The target is bacterial desulfoferrodoxin: MTERDQIYKCSICGNIVEVKHAGAGELACCGKSMIVLNANTEDAAIEKHVPQIESTEDGIVVRVGKVDHPMDNDHYIEWITLVAGNEVKTVYLTPNEEPVATFAVTAEEITVYAYCNLHGLWKSNM

The starting nanobody, numbered sequentially along its chain: QGQLVESGGGLVQPGGSLRLSCADAGDYFSIRIMAWYRQAPGKERELVARIFNNGAIRYADFVKGRFTISRDNAKSTLYLQMNSLKPEDTAMYYCARYEYGYGGGGLETYWGQGTRVTVSA

Predicted complex (target, then binder):
Amino acid sequence: MTERDQIYKCSICGNIVEVKHAGAGELACCGKSMIVLNANTEDAAIEKHVPQIESTEDGIVVRVGKVDHPMDNDHYIEWITLVAGNEVKTVYLTPNEEPVATFAVTAEEITVYAYCNLHGLWKSNM
Amino acid sequence: QGQLVESGGGLVQPGGSLRLSCADAGDYFSIRIMAWYRQAPGKERELVARIFNNGAIRYADFVKGRFTISRDNAKSTLYLQMNSLKPEDTAMYYCARYEYGYGGGGLETYWGQGTRVTVSA
């Protein structure tokens, strides 16, 4: 059984899907059930992934993480997503960019996600 | 455990060459991220080379062009061609297959049993 906005990942190939419509069935990929992701919220290593949120006059700036994450061809932050109420905004990043995204938002409660191609999904709240 | 079988290790003189092989008995070989690691006595296990499912390759700095990672998808086999071997390359060499784990979905490593490489002066 799925829920809208859940993120599922294949443990074999790494396909990621987001549920737009909940169903009673089981999501499968590569002959196995997909795993539902639970974003990490605390840094445990030297490399930092927890998104840092800074308020601005017109919205927020999100930087990943307390020390800028590597943005190498084989190891980088692929995307940053803002969730505010019903609004979901995603900025895709490429290697050699800064691990930063800017969002125009007025909501008081927001959640921000960052995805590292090697170390998975991370989040923080404001 | 148990599905990765390394071979090709042995005793070699400095300057010599070895070719390591890693047979993966599991399914979906062609789409997996694979790697070679090594562990010298008293040291931590370290990356030697990684090959991504899209063919991108990362070598550790100490390799300096001496080793070449490759894969044969038809044979489900990962290779490491090691040339110009030095005594410092003496280590147990491990094949690694990555899988995406629970939680945030980051990579977790599945190890082979290893094959010993000894470069004697």

All structures and binding changes described here are computed predictions, not laboratory measurements.

## Design 1: F52Y/G104A

The starting nanobody is the first baseline. Its CDR2 Phe52 rests against target Asp74 and Leu118, while CDR3 Gly104 forms backbone hydrogen bonds with target Asn38 and Leu121. With F52Y/G104A, predicted affinity falls, and neither mutation is kept.

Tyr52 hydrogen-bonds to Asp74 but leaves Leu118. Ala104 keeps the backbone bonds and adds packing against target Asn40, Gly120 and Leu121. These contacts do not clearly explain the decline.

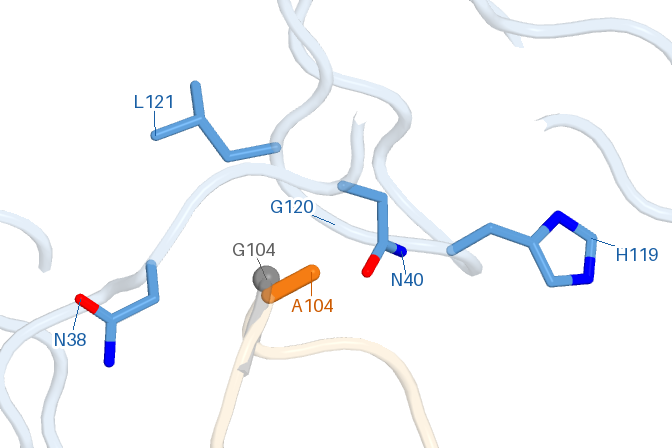
G104A beside target Asn38, Asn40 and Leu121, with the old side chain gray, the new one orange and target residues blue. Each close-up shows one of several predicted models, with close polar atoms joined by dashes; the discussion ignores those that don't recur across predictions.

## Design 2: E99R/Y100P

In CDR3, Glu99 only grazes target Ser11, whereas Tyr100 lies across target Lys9 and Ser11 through Gly14, bonding to the Ser11 backbone. E99R/Y100P is a far poorer predicted binder and is dropped.

No reliable complex emerges. Proline lacks both the aromatic ring and a backbone NH, a plausible cause, though the charge reversal may contribute.

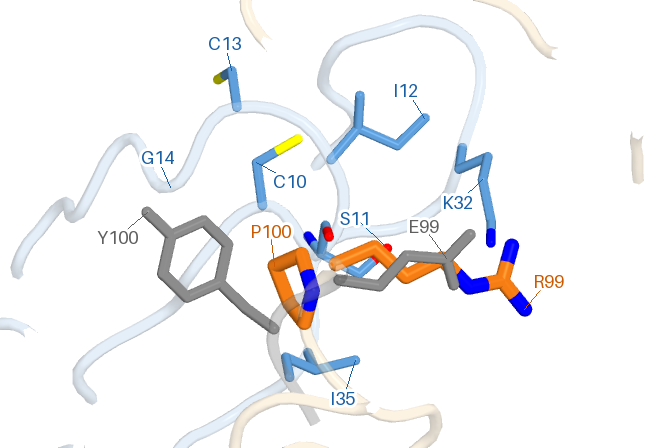
E99R/Y100P laid onto the baseline pose, near target Ser11, Ile12 and Gly14.

## Design 3: Y100A/G103T

Y100A/G103T trims the same tyrosine and adds a side chain to CDR3 Gly103, a backbone partner of target Asn38. Computed binding goes down, so the baseline stands.

Ala100 retains the Ser11 bond but no longer reaches target Ile12 through Gly14, and Thr103 loses the Asn38 bond. Either loss could account for the result.

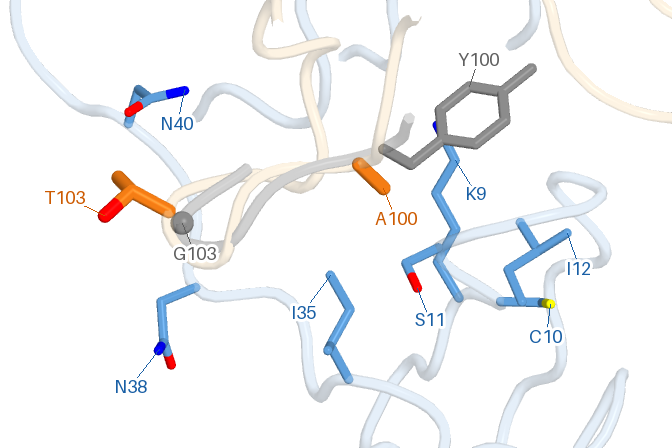
Y100A/G103T with target Lys9, Ser11, Ile12 and Asn38.

## Design 4: I31E/E99L/G101I

CDR1 Ile31 sits against target Ile12 and Cys13, while CDR3 Glu99 and Gly101 brush target Ser11 and Ile35, respectively. The calculation strongly disfavors I31E/E99L/G101I, and it is set aside.

The nanobody's placement becomes uncertain. A carboxylate may suit the nonpolar Ile12 patch poorly, or the other mutations may distort CDR3.

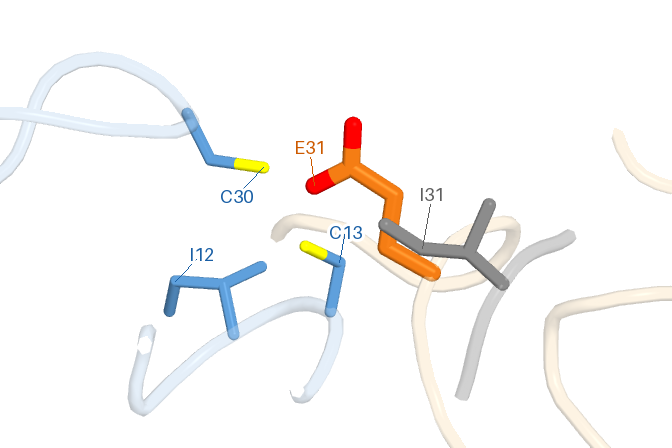
I31E near target Ile12, Cys13 and Cys30.

## Design 5: R58I/Y102V/G104A

CDR2 Arg58 forms a salt bridge with target Asp74, CDR3 Tyr102 leans on target Ile35, and Gly104 bonds to target Asn38 and Leu121. The modelled interaction gets weaker with R58I/Y102V/G104A, leaving the baseline unchanged.

Val102 and Ala104 keep those partners, but Ile58 can only touch Asp74, and nanobody Phe52 slips off target Leu118. The missing charge pair is a likely contributor.

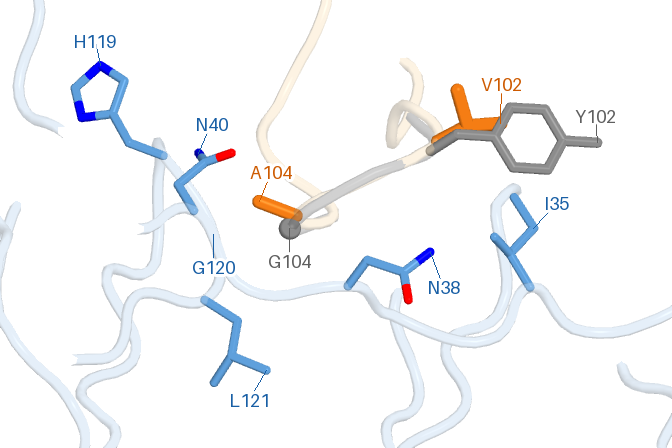
Y102V/G104A beside target Ile35, Asn38 and Leu121.

## Design 6: Y100Q/G105E

Y100Q/G105E replaces the ring covering target Ser11 through Gly14, along with CDR3 Gly105, whose backbone hydrogen-bonds to target Lys9. Predicted affinity falls sharply, and the pair is discarded.

There is no dependable structure to inspect. Glutamate could in principle pair with Lys9, but losing the ring and the glycine's flexibility probably outweighs any such gain.

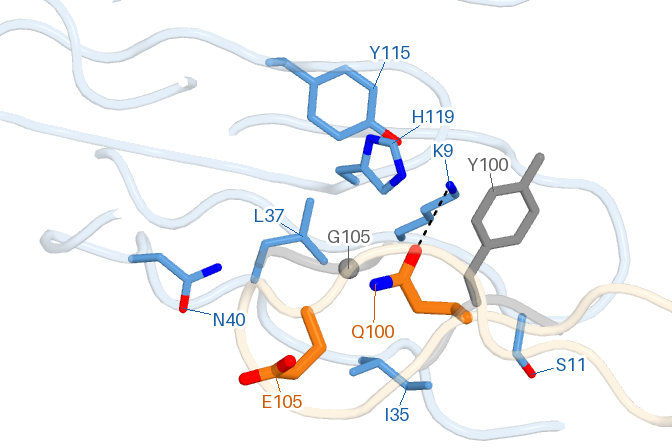
Y100Q/G105E among target Lys9, Ser11, Ile35 and His119.

## Design 7: I31L/G105A

I31L/G105A reshapes the CDR1 side chain on target Ile12 and Cys13 and adds a methyl to the glycine bonded to target Lys9. Computed binding goes down steeply, so the baseline holds.

The prediction settles on no clear arrangement. Both mutations are chemically modest, but even alanine can disrupt a turn that needs glycine's backbone angles.

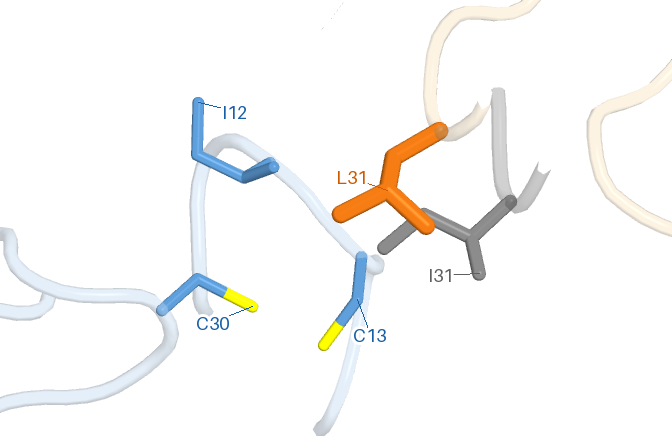
I31L next to target Ile12, Cys13 and Cys30.

## Design 8: I31L/F52L/L107F

Nanobody Ile31 touches target Ile12 and Cys13, and Phe52 touches target Asp74 and Leu118. CDR3 Leu107 meets Leu118 through both packing and a backbone bond. I31L/F52L/L107F is a better predicted binder and becomes the baseline.

Leu31 and Phe107 preserve their positions' contacts, while Leu52 touches only Asp74. Nanobody Arg50 gains a salt bridge to Asp74, although Tyr100 loses its bond to target Ser11 and its contact with Ile12. The smaller residue at 52 may give Arg50 room, but no mutation is isolated. Leu31 being tolerated here points toward G105A as the problem in design 7.

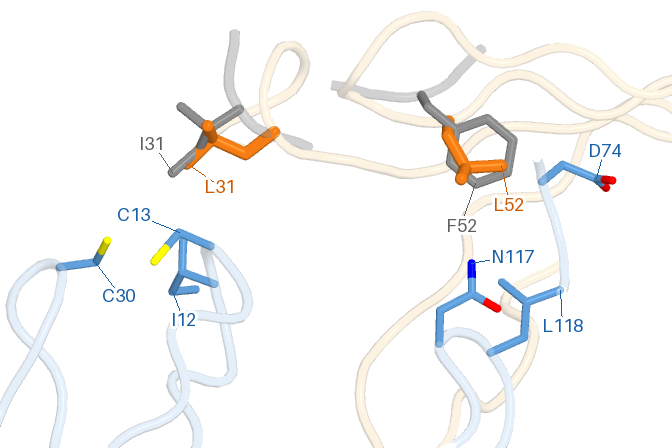
I31L/F52L with target Ile12, Cys13, Asp74 and Leu118.

## Design 9: L31I/R50K/G106L

L31I/R50K/G106L restores isoleucine against target Ile12 and Cys13, swaps the CDR2 arginine paired with target Asp74, and enlarges CDR3 Gly106, which skims target Leu118 through Gly120. The modelled interaction gets much weaker, and none is retained.

No trustworthy pose results. Isoleucine was accommodated in the starting nanobody, so suspicion falls on crowding at 106 or lysine's poorer reach to Asp74.

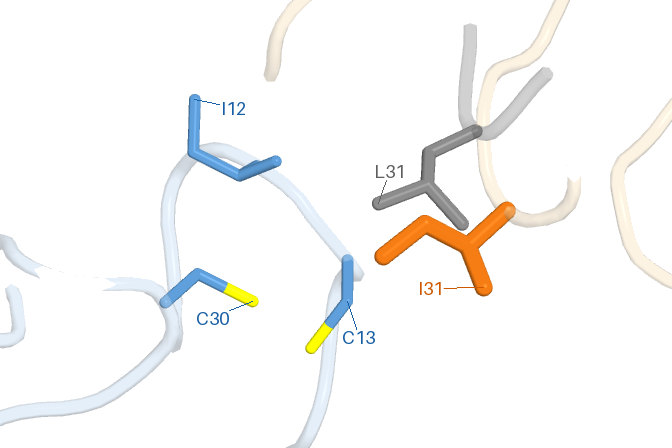
L31I beside target Ile12, Cys13 and Cys30.

## Design 10: Y28I/L52D/F107Y

CDR1 Tyr28 contacts target Ile12 and hydrogen-bonds to the target's Cys30 backbone. Nanobody Leu52 and Phe107 lie against target Asp74 and Leu118, respectively. Y28I/L52D/F107Y is heavily disfavored by the calculation and goes no further.

Its contacts cannot be read with confidence. Repulsion between Asp52 and Asp74 is plausible, alongside loss of the Tyr28 ring and hydroxyl.

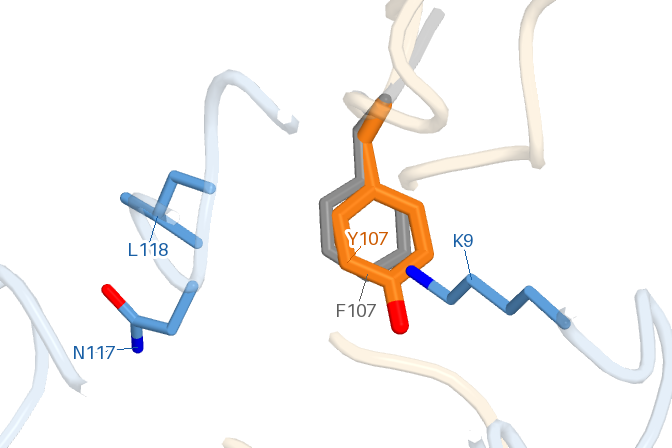
F107Y near target Lys9, Asn117 and Leu118.

## Design 11: L52Q/Y100E/G104V

In the baseline, Leu52 meets target Asp74, Tyr100 covers target Lys9, Ser11 and Gly14, and Gly104 bonds to target Asn38 and Leu121. L52Q/Y100E/G104V makes a much poorer predicted binder and is dropped.

The binding geometry is unresolved. Removing the ring while putting a branched residue into the glycine run may undermine CDR3's fit.

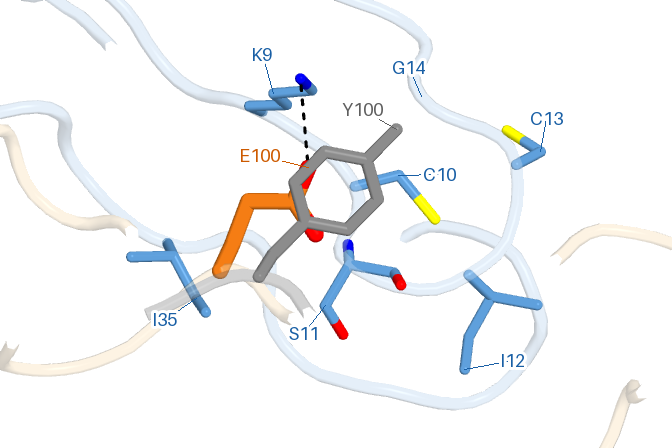
Y100E with target Lys9, Ser11 and Gly14.

## Design 12: R58N/G104T

Nanobody Arg58 now forms salt bridges with target Asp72 and Asp74, while Gly104 pairs with the backbone of target Asn38 and Leu121. Under R58N/G104T, predicted affinity falls, and the baseline stays.

Asn58 hydrogen-bonds to Asp74 but offers no charge. Thr104 keeps the Leu121 bond, exchanges Asn38 for the target's His119 backbone, and touches target Asn40 and Gly120. These additions apparently fail to repay the losses.

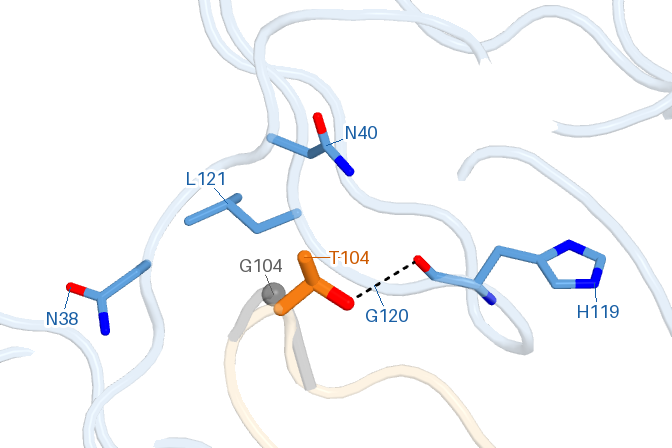
G104T among target Asn38, Asn40, His119 and Leu121.

## Design 13: A56H/G106F

CDR2 Ala56 rests on target Asp74, and CDR3 Gly106 lightly touches target Leu118 through Gly120. A56H/G106F sends computed binding far down and is not kept.

His56 shifts to target Asn73, Phe106 meets target His119, and Tyr100 regains its bond to target Ser11. However, nanobody Gly104 and Gly105 lose their bonds to target Asn38, Leu121 and Lys9, suggesting that the new ring at 106 pries the loop away.

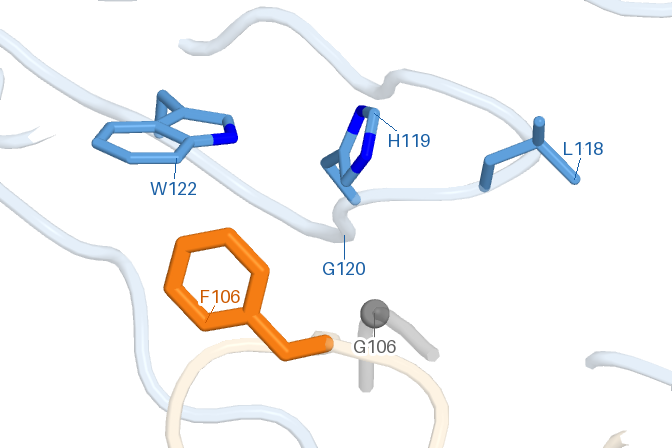
G106F beside target Leu118, His119, Gly120 and Trp122.

## Design 14: G104T/G105D/F107L

These CDR3 residues all bond through their backbones: Gly104 to target Asn38 and Leu121, Gly105 to target Lys9, and Phe107 to target Leu118. With G104T/G105D/F107L the modelled interaction is far weaker, so the baseline remains.

Leu107 holds on to Leu118, but Thr104 bonds to target Asn40 instead, Asp105 loses Lys9, and nanobody Gly103 releases Asn38. Replacing the glycines probably changes the loop's path.

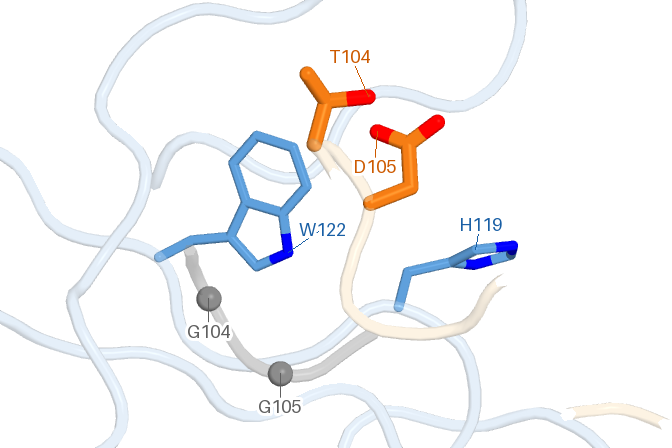
G104T/G105D near target His119 and Trp122, with the baseline laid onto the new pose.

## Design 15: R50K/G104R/G106D

R50K/G104R/G106D alters a salt-bridge partner of target Asp74 and puts charges on the glycines lying along target Asn38 and Leu118 through Leu121. Predicted affinity plunges, and the mutations are discarded.

The nanobody has no well-defined position. As with other substitutions here, the added side chains may obstruct CDR3's close approach, though R50K could share the blame.

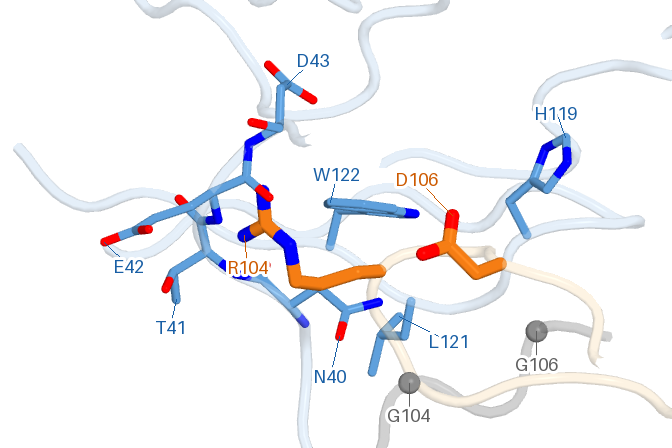
G104R/G106D laid onto the baseline pose, near target Asn40, His119 and Leu121.

## Design 16: L31V/I33D

In CDR1, Leu31 contacts target Ile12 and Cys13, while Ile33 just reaches target Leu118. Computed binding goes up with L31V/I33D, which becomes the baseline.

Val31 touches only Cys13, and Asp33 has no consistent target partner. The gains lie elsewhere: nanobody Asn53 bonds to the Cys13 backbone, Tyr100 recovers its bond to target Ser11, and Phe107 adds target His119. This suggests an indirect resettling of the loops, which either mutation could cause.

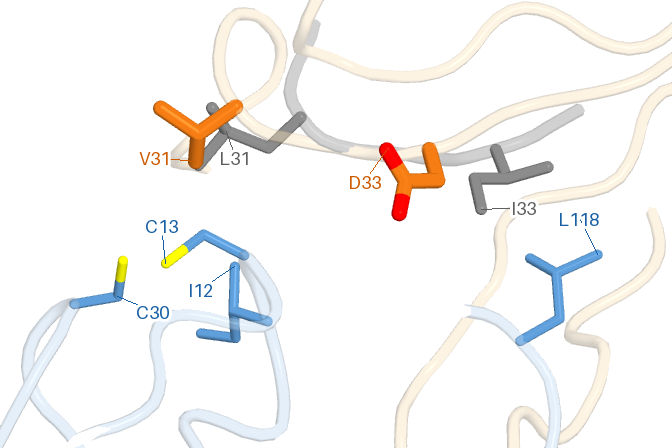
L31V/I33D with target Ile12, Cys13, Cys30 and Leu118.

## What the predictions favor

Design 16 is the best overall. It carries I31V/I33D/F52L/L107F relative to the start and is a far better predicted binder, with a confidently modelled interface.

Its sequence: QGQLVESGGGLVQPGGSLRLSCADAGDYFSVRDMAWYRQAPGKERELVARILNNGAIRYADFVKGRFTISRDNAKSTLYLQMNSLKPEDTAMYYCARYEYGYGGGGFETYWGQGTRVTVSA

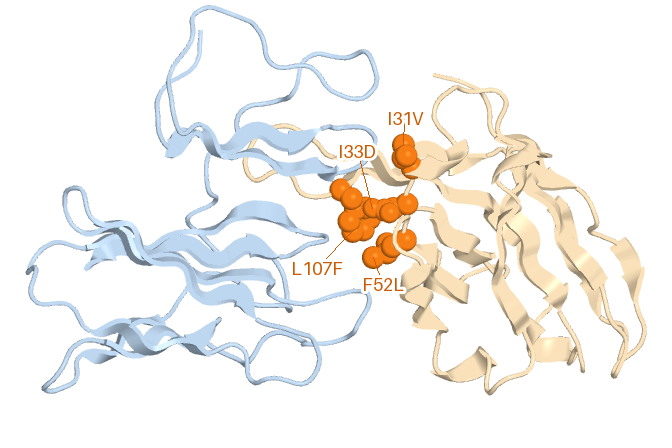
The final complex, with the target pale blue, the nanobody pale orange and side chains that differ from the start as orange spheres.

The predictions favor a CDR3 that binds largely through its backbone. Nanobody Gly103 through Gly105 bond to target Asn38, Leu121 and Lys9, with Gly106 keeping the loop slim. Aromatic residues flank this run: Tyr100 on target Lys9, Ser11 and Gly14, Tyr102 on target Ile35, and Phe107 on target Leu118 and His119.

The target's acidic Asp72 and Asp74 suit positive charge in CDR2, supplied by Arg50 and Arg58, with uncharged Leu52 and small Ala56 alongside. The target's Ile12, Cys13 and Cys30 patch takes packing from nanobody Tyr28, Arg32 and an aliphatic residue at 31, plus a hydrogen bond from Asn53.

The calculation disfavors every design that replaces a glycine at 103 through 106, Tyr100 or either CDR2 arginine, as well as those with an acid at 31 or 52. Because these mutations always came with others, each warning is an inference. Above all, the predictions argue against adding side-chain bulk at the expense of CDR3's backbone hydrogen bonds.